Client: Which surface of the target does this binder cover? The target is the bacterial hydrogenase maturation factor HypA, and the binder is a 63-residue minibinder.

Target sequence: MKHAKVYFLQRYFKHPPGNVRMHELPVMKSILDIVLKQAAIHNVRSVRAVQLEVGLLSDLEAQWMQRYFDYLSRGTLAQEAELKIQWNPIVFRCQECGKSFEAERKMLPDVACPACGRKHLSLVSGREYRIRNLEVE

Starting binder sequence: MKSRDDMTEEEIDEFIDEELEDLEEYAVENNLSDEEKEEFRDIIKDFRDFLYEERRERLARNQ

Folding the sequences together gives this model.
Amino acid sequence: MKHAKVYFLQRYFKHPPGNVRMHELPVMKSILDIVLKQAAIHNVRSVRAVQLEVGLLSDLEAQWMQRYFDYLSRGTLAQEAELKIQWNPIVFRCQECGKSFEAERKMLPDVACPACGRKHLSLVSGREYRIRNLEVE
Amino acid sequence: MKSRDDMTEEEIDEFIDEELEDLEEYAVENNLSDEEKEEFRDIIKDFRDFLYEERRERLARNQ
């Protein structure tokens, strides 16, 4: 049996508003629904892994993502699929000068634009999630 | 923060109660319908039994 990949075209790329903590359950249910739809379209026999990109500021935890996914996927083509997570960096844009820059999580309450020193920033990356591809049979 | 692999049944119950609380905030901020919120609530409650089962399997393997 040969493994294949089904690639996504950024179908589910979300930026939740404000600083609201994302919750693993709604995220994993949404991901599973998409995975099963794509599995059906491509007539696959099973899903072995789901490759995800997840922002470092999502507050999602890989252990709970996998446990919710394991529960939700029972009895489906995606049962026991492994989540393979790539964590995306935190990127801000300064609203005063327009410069984009990466930040480390530990700096966040006090982060300022490295070019102009202002703290009027918008988040460009770090809270999104998306499915990159599926590893299937 | 306690490792989730080491949770007792009481700690699992406390975790589930926290998840139900977090769902209330999530539902408001994401404009979930009452039906969507109730569906997620039911899933979280049933997830407690799933975690108990996973714990039992883990403990059996470590015997």

Consultant: It covers a largely helical patch, where the target's Leu25, Pro26, Trp64, Tyr68 and Tyr71 lie among charged residues such as Glu24, Lys29 and Arg67, beside a loop bearing Arg21 and His23. The binder meets it with an opening loop and two helices. Every structure and binding effect here is computed, not measured. Each design is compared with the reference, the best binder so far.

Client: What affinity change is expected from the binder substitutions glutamate 19 to tryptophan, phenylalanine 40 to alanine and isoleucine 44 to valine?

Consultant: A large predicted decrease, with no reliable placement of the binder. In the reference, Glu19 on the first helix hydrogen-bonds to target Tyr68, while Phe40 and Ile44 on the second cover target Leu25. Shrinking both plausibly strips that hydrophobic cover, though the bulky tryptophan may contribute.

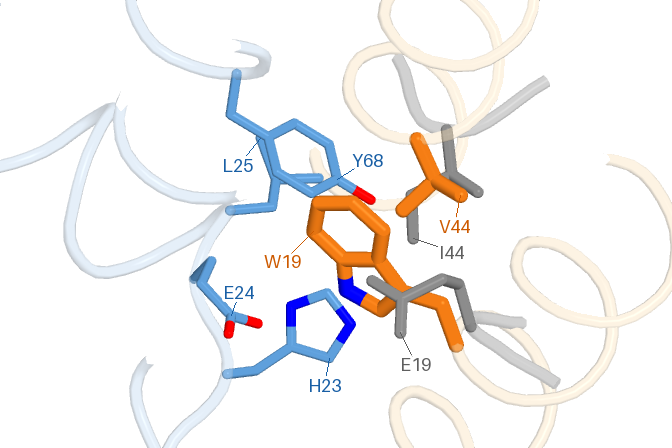
Glutamate 19 to tryptophan and isoleucine 44 to valine, overlaid on the reference pose near target Leu25 and Tyr68, with old side chains gray, new ones orange and target residues blue. The close-ups each come from a single predicted structure, whose polar contacts are dashed; the discussion ignores those that don't recur across predictions.

Client: After phenylalanine 15 to tyrosine, phenylalanine 40 to leucine and phenylalanine 50 to tryptophan, how well does it bind?

Consultant: Better, the prediction says, so this becomes the reference. Tyr15, on the first helix, keeps target Trp64, adds Tyr68 and hydrogen-bonds to Glu24. Leu40 retains target Leu25 but releases Pro26. Trp50, on the second helix, offers a broader ring to the same target Asp70, Tyr71 and Arg74. Their contributions cannot be separated.

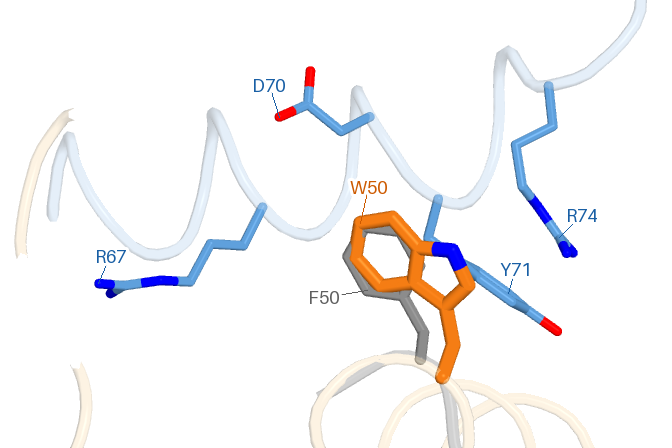
Phenylalanine 50 to tryptophan beside target Asp70, Tyr71 and Arg74.

Client: Should lysine 2 to isoleucine with arginine 4 to histidine keep, gain or lose binding?

Consultant: It is predicted to keep it, so the reference stands. In the binder's loop, position 2 only grazes the target either way. His4 gives up arginine's salt bridge to target Asp70, suggesting that pairing is dispensable.

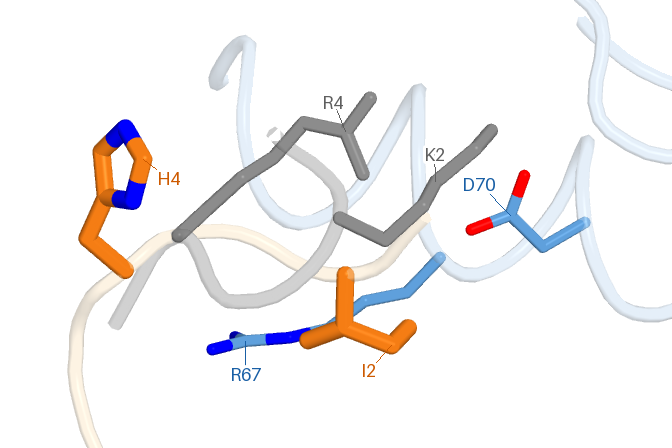
Lysine 2 to isoleucine and arginine 4 to histidine, overlaid on the new pose near target Arg67 and Asp70.

Client: Do methionine 1 to serine, glutamate 19 to glutamine and asparagine 30 to glutamine improve binding?

Consultant: No, predicted binding stays about the same, and none is kept. Gln19 removes a negative charge beside target Glu24 and hydrogen-bonds to His23, Glu24 and Tyr68. Binder positions 1 and 30 are peripheral. The richer bonding brings no evident gain in this combination.

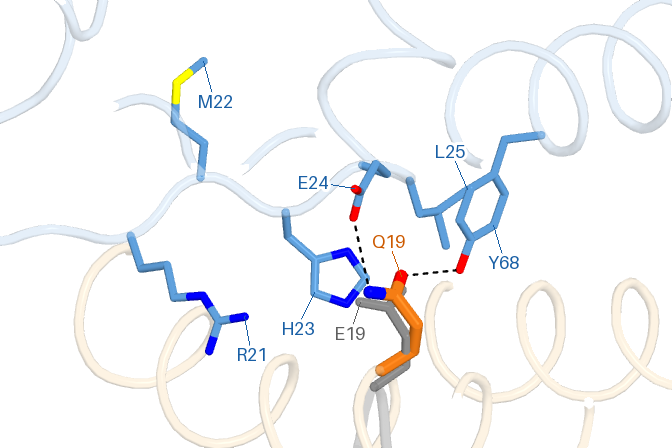
Glutamate 19 to glutamine among target His23, Glu24 and Tyr68.

Client: What is the expected effect of tyrosine 15 to tryptophan, glutamate 18 to aspartate and leucine 40 to valine?

Consultant: A large drop in predicted affinity. Trp15 keeps the aromatic contacts but loses the hydrogen bond to target Glu24. The shorter Asp18 loses a salt bridge to target Arg21, and Val40 scarcely reaches target Leu25. Any of these could matter.

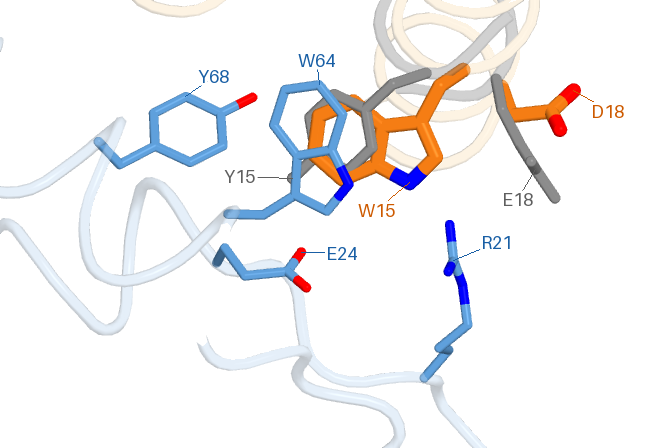
Tyrosine 15 to tryptophan and glutamate 18 to aspartate near target Arg21, Glu24 and Trp64.

Client: How does the binder fare after aspartate 5 to asparagine and glutamate 19 to tyrosine?

Consultant: Far worse, by prediction. Asn5 turns a faint loop contact into a backbone hydrogen bond with target Arg67. Tyr19 lies against target His23, Leu25 and Tyr68 but loses the hydrogen bond to Tyr68. I infer that a large ring suits this polar spot poorly.

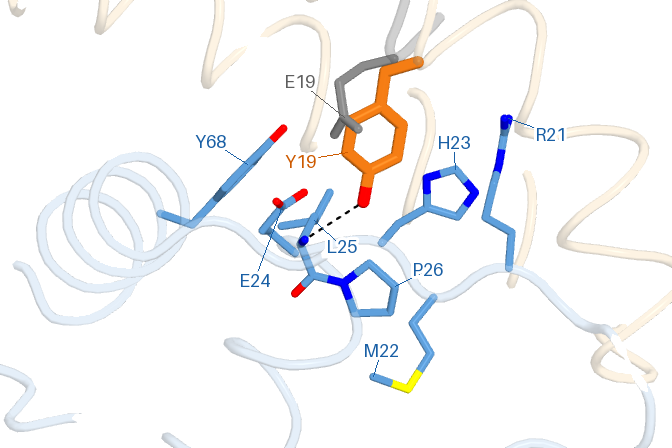
Glutamate 19 to tyrosine near target His23, Leu25 and Tyr68.

Client: Is binding kept, gained or lost with aspartate 5 to methionine, aspartate 22 to glutamine and tyrosine 26 to valine?

Consultant: Some is predicted to be lost. Met5 gains a backbone hydrogen bond with target Arg67, and Gln22 bonds to target His23. However, Val26 keeps only His23, whereas the tyrosine ring also covered target Pro26. That lost cover may outweigh the additions.

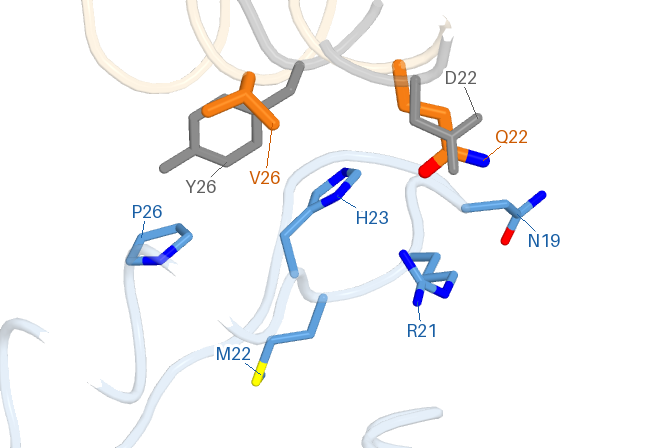
Aspartate 22 to glutamine and tyrosine 26 to valine near target His23 and Pro26.

Client: Do aspartate 5 to glutamate, tyrosine 15 to phenylalanine and glutamate 19 to lysine help?

Consultant: No, modelled binding falls sharply. Glu5 remains marginal. Lys19 forms a salt bridge with target Glu24, but the hydrogen bond to Tyr68 disappears, and Phe15 lacks the hydroxyl that bonded to Glu24. Pairing opposite charges apparently does not compensate.

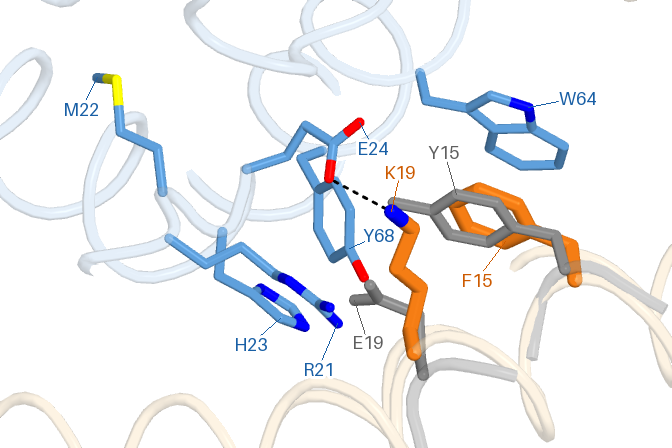
Glutamate 19 to lysine and tyrosine 15 to phenylalanine near target Glu24 and Tyr68.

Client: What change is expected from leucine 23 to histidine, glutamate 25 to aspartate and glutamate 29 to leucine?

Consultant: A large predicted decrease. These first-helix positions had little target contact. Asp25 now meets target Val20 and Leu29 meets target Pro16, while binder Glu19 loses its bond to Tyr68. A polar histidine replacing leucine might disturb the binder's own packing, but the contacts don't settle it.

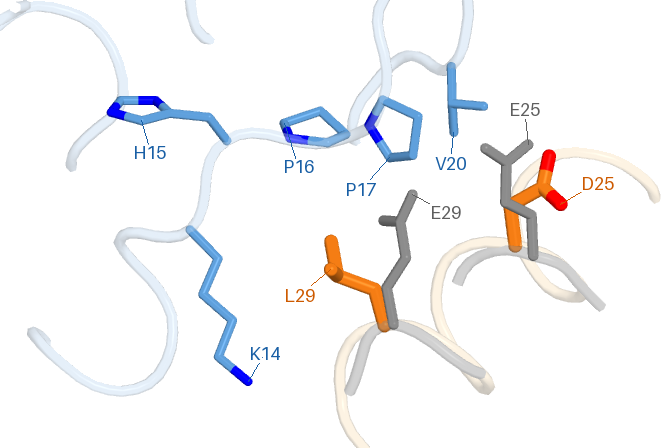
Glutamate 29 to leucine and glutamate 25 to aspartate, overlaid on the new pose near target Pro16 and Val20.

Client: How well does it bind after tyrosine 15 to glutamate, glutamate 19 to leucine and aspartate 46 to methionine?

Consultant: Probably far less well, and the prediction finds no dependable pose. Asp46 only brushed target Tyr71. The other substitutions remove a ring from beside target Trp64 and the groups that bonded to Glu24 and Tyr68, which seems the likelier cost.

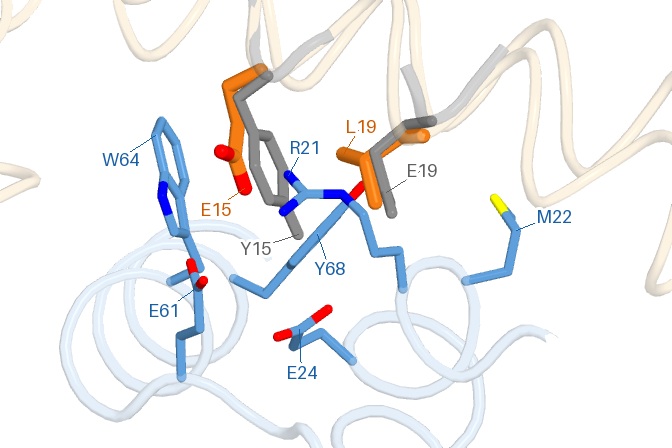
Tyrosine 15 to glutamate and glutamate 19 to leucine, overlaid on the reference pose near target Glu24, Trp64 and Tyr68.

Client: Would arginine 4 to tryptophan, glutamate 19 to glutamine and aspartate 22 to asparagine keep, gain or lose binding?

Consultant: A gain is predicted, making this the reference. Trp4 trades the salt bridge to target Asp70 for contact with Arg67 and a backbone hydrogen bond with Gln63. Gln19 again bonds to target His23, Glu24 and Tyr68, while Tyr15 releases the latter two. Asn22 stays marginal. Glutamine brought no gain earlier, so the combination may matter.

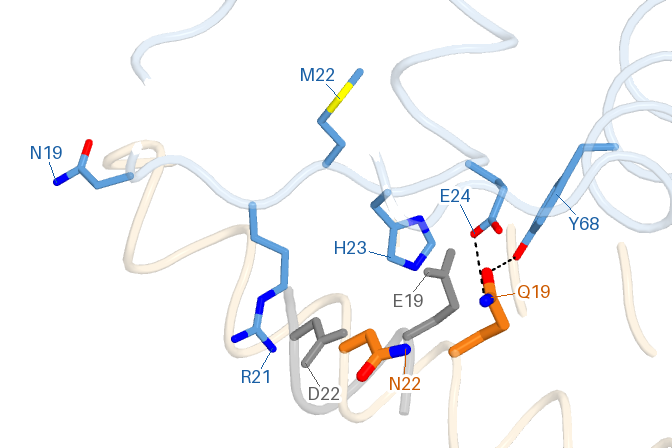
Glutamate 19 to glutamine and aspartate 22 to asparagine near target His23, Glu24 and Tyr68.

Client: Does methionine 1 to serine with glutamate 25 to isoleucine strengthen binding?

Consultant: Yes, predicted binding rises, and both carry forward into the reference. In the previous reference, Met1 touched target Glu61 and Trp64, and binder Glu25 formed a salt bridge with target Arg21. Neither replacement makes a lasting contact, so the contacts don't explain the gain.

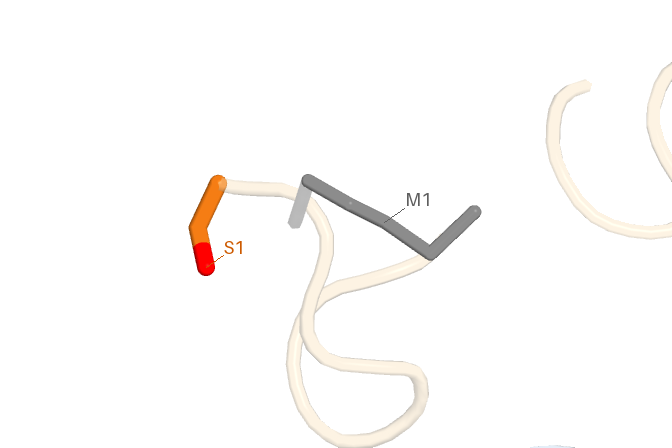
Methionine 1 to serine, overlaid on the new pose, with no target residue close enough to draw.

Client: What should I expect from leucine 23 to valine and phenylalanine 47 to valine?

Consultant: A large decrease in computed affinity. Binder position 23 hardly meets the target either way. Phe47, on the second helix, spans target Trp64, Arg67, Tyr68 and Tyr71, whereas valine reaches only the tyrosines, probably leaving a central gap.

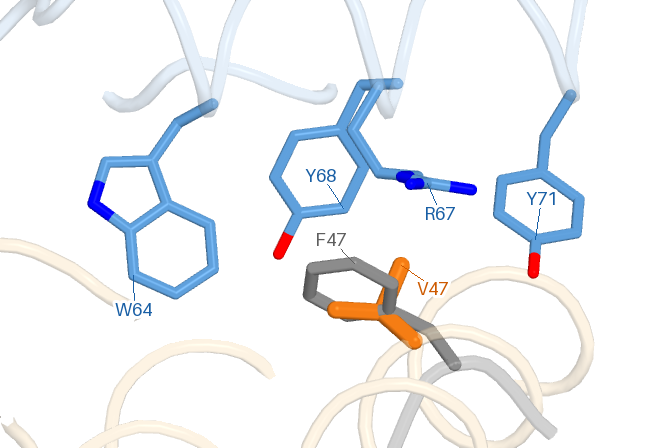
Phenylalanine 47 to valine, overlaid on the new pose among target Trp64, Arg67, Tyr68 and Tyr71.

Client: After glutamine 19 to arginine and isoleucine 43 to threonine, how is binding?

Consultant: It is predicted to be much weaker. Arg19 swaps glutamine's hydrogen bonds for a salt bridge with target Glu24, and brings positive charge near target Arg21. On the second helix, the smaller, more polar Thr43 keeps target Leu25 but loses Lys29. Both could hurt.

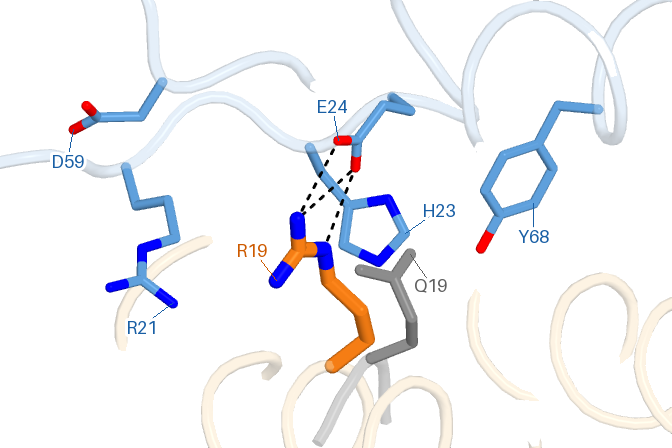
Glutamine 19 to arginine near target Arg21, His23 and Glu24.

Client: Do glutamine 19 to glutamate, leucine 40 to lysine and leucine 51 to glutamate keep, gain or lose binding?

Consultant: A heavy loss is predicted, with the binder's position left uncertain. Leu40 covered target Leu25 and Lys29, and Leu51 lay against target Trp64 and Arg67. Charges are probably costly to bury there, and Glu19 restores an acid where target Glu24 was close.

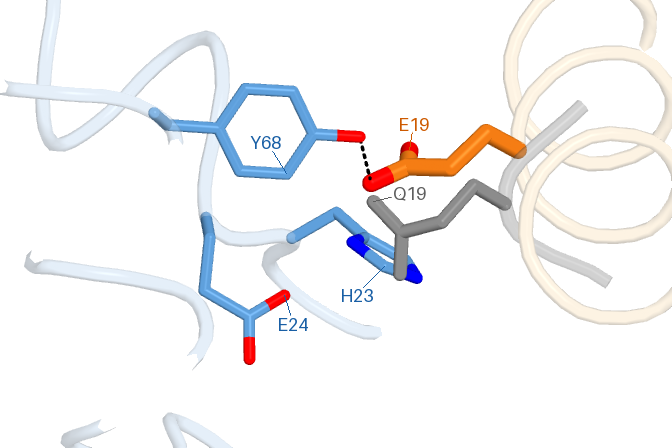
Glutamine 19 to glutamate near target His23, Glu24 and Tyr68.

Client: Do tryptophan 4 to tyrosine, glutamine 19 to glutamate and tryptophan 50 to phenylalanine improve matters?

Consultant: No, predicted binding drops steeply. Both smaller rings keep their partners. Glu19 gains a salt bridge with target Arg21 but faces Glu24 with like charge instead of a hydrogen bond. Repulsion may contribute, though the earlier glutamate and glutamine designs came out level, so reduced ring area may matter too.

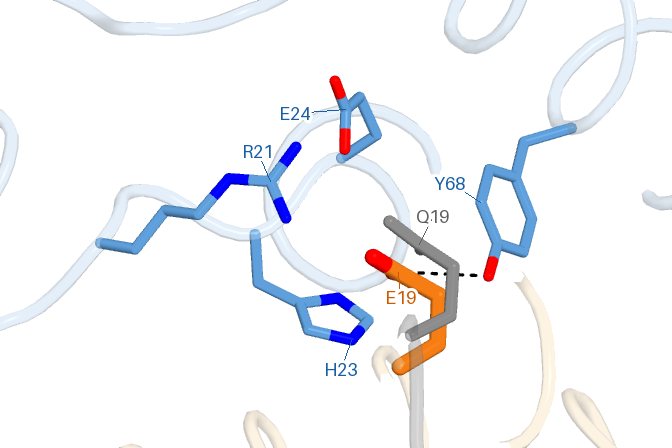
Glutamine 19 to glutamate beside target Arg21 and Glu24.

Client: What affinity change is expected from tryptophan 4 to valine and tyrosine 15 to arginine?

Consultant: None to speak of is predicted, so the reference stays. Val4 preserves the backbone bond with target Gln63 and contact with Trp64 and Arg67. Arg15 still lies against target Trp64 and adds a salt bridge to Glu61. Neither ring appears essential in this pairing.

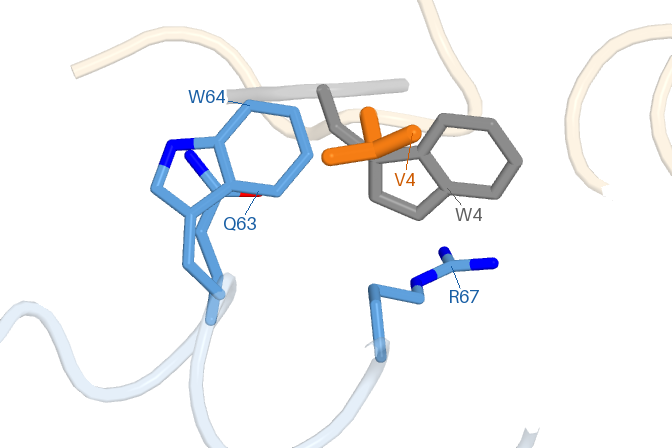
Tryptophan 4 to valine beside target Gln63, Trp64 and Arg67.

Client: How well does it bind after leucine 40 to valine, isoleucine 43 to arginine and phenylalanine 47 to valine?

Consultant: Far less well, by prediction, and no trustworthy pose emerges. Leu40 and Ile43 covered target Leu25 and Lys29, and Phe47 filled the aromatic patch. Shrinking two while placing positive charge near Lys29 plausibly dismantles the hydrophobic core.

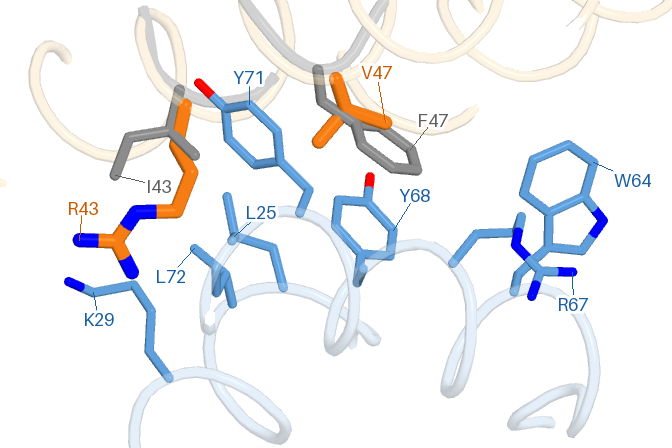
Phenylalanine 47 to valine and isoleucine 43 to arginine, overlaid on the reference pose near target Leu25, Lys29 and Tyr68.

Client: Which design is best overall?

Consultant: The one carrying Ser1, Trp4, Tyr15, Gln19, Asn22, Ile25, Leu40 and Trp50. It is predicted to bind far better than the start, with a confidently modelled interface.

Its sequence is: SKSWDDMTEEEIDEYIDEQLENLEIYAVENNLSDEEKEELRDIIKDFRDWLYEERRERLARNQ

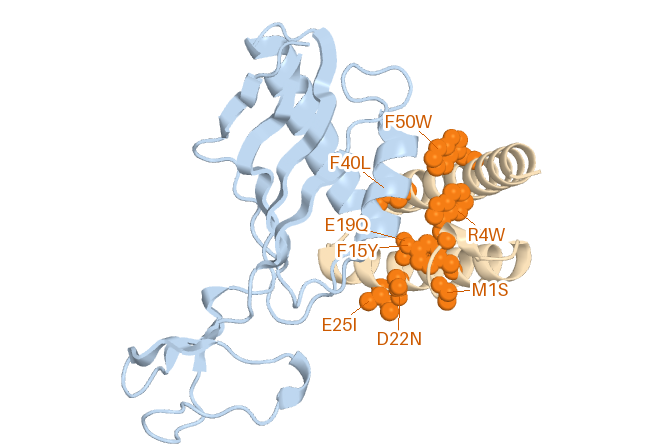
The whole final complex, target pale blue and binder pale orange, with side chains differing from the start as orange spheres.

Client: What does this target want from a binder?

Consultant: Substitutions came in groups, so each preference is an inference. The predictions favor a hydrophobic second helix: Leu40, Ile43 and Ile44 over target Leu25, Phe47 across target Trp64, Tyr68 and Tyr71, Leu51 beside Trp64, and a broad ring at 50 against target Tyr71 and Arg74.

On the first helix, they favor Gln19, whose neutral amide can both donate and accept hydrogen bonds among target His23, Glu24 and Tyr68, and Tyr26 over target Pro26. Binder positions 4 and 15 flank target Trp64 and allow some variety, with tryptophan or valine at 4 and tyrosine or arginine at 15.

They disfavor small or charged side chains in the hydrophobic core, aromatic or charged replacements for Gln19, and giving up hydrogen bonds at that position for a salt bridge.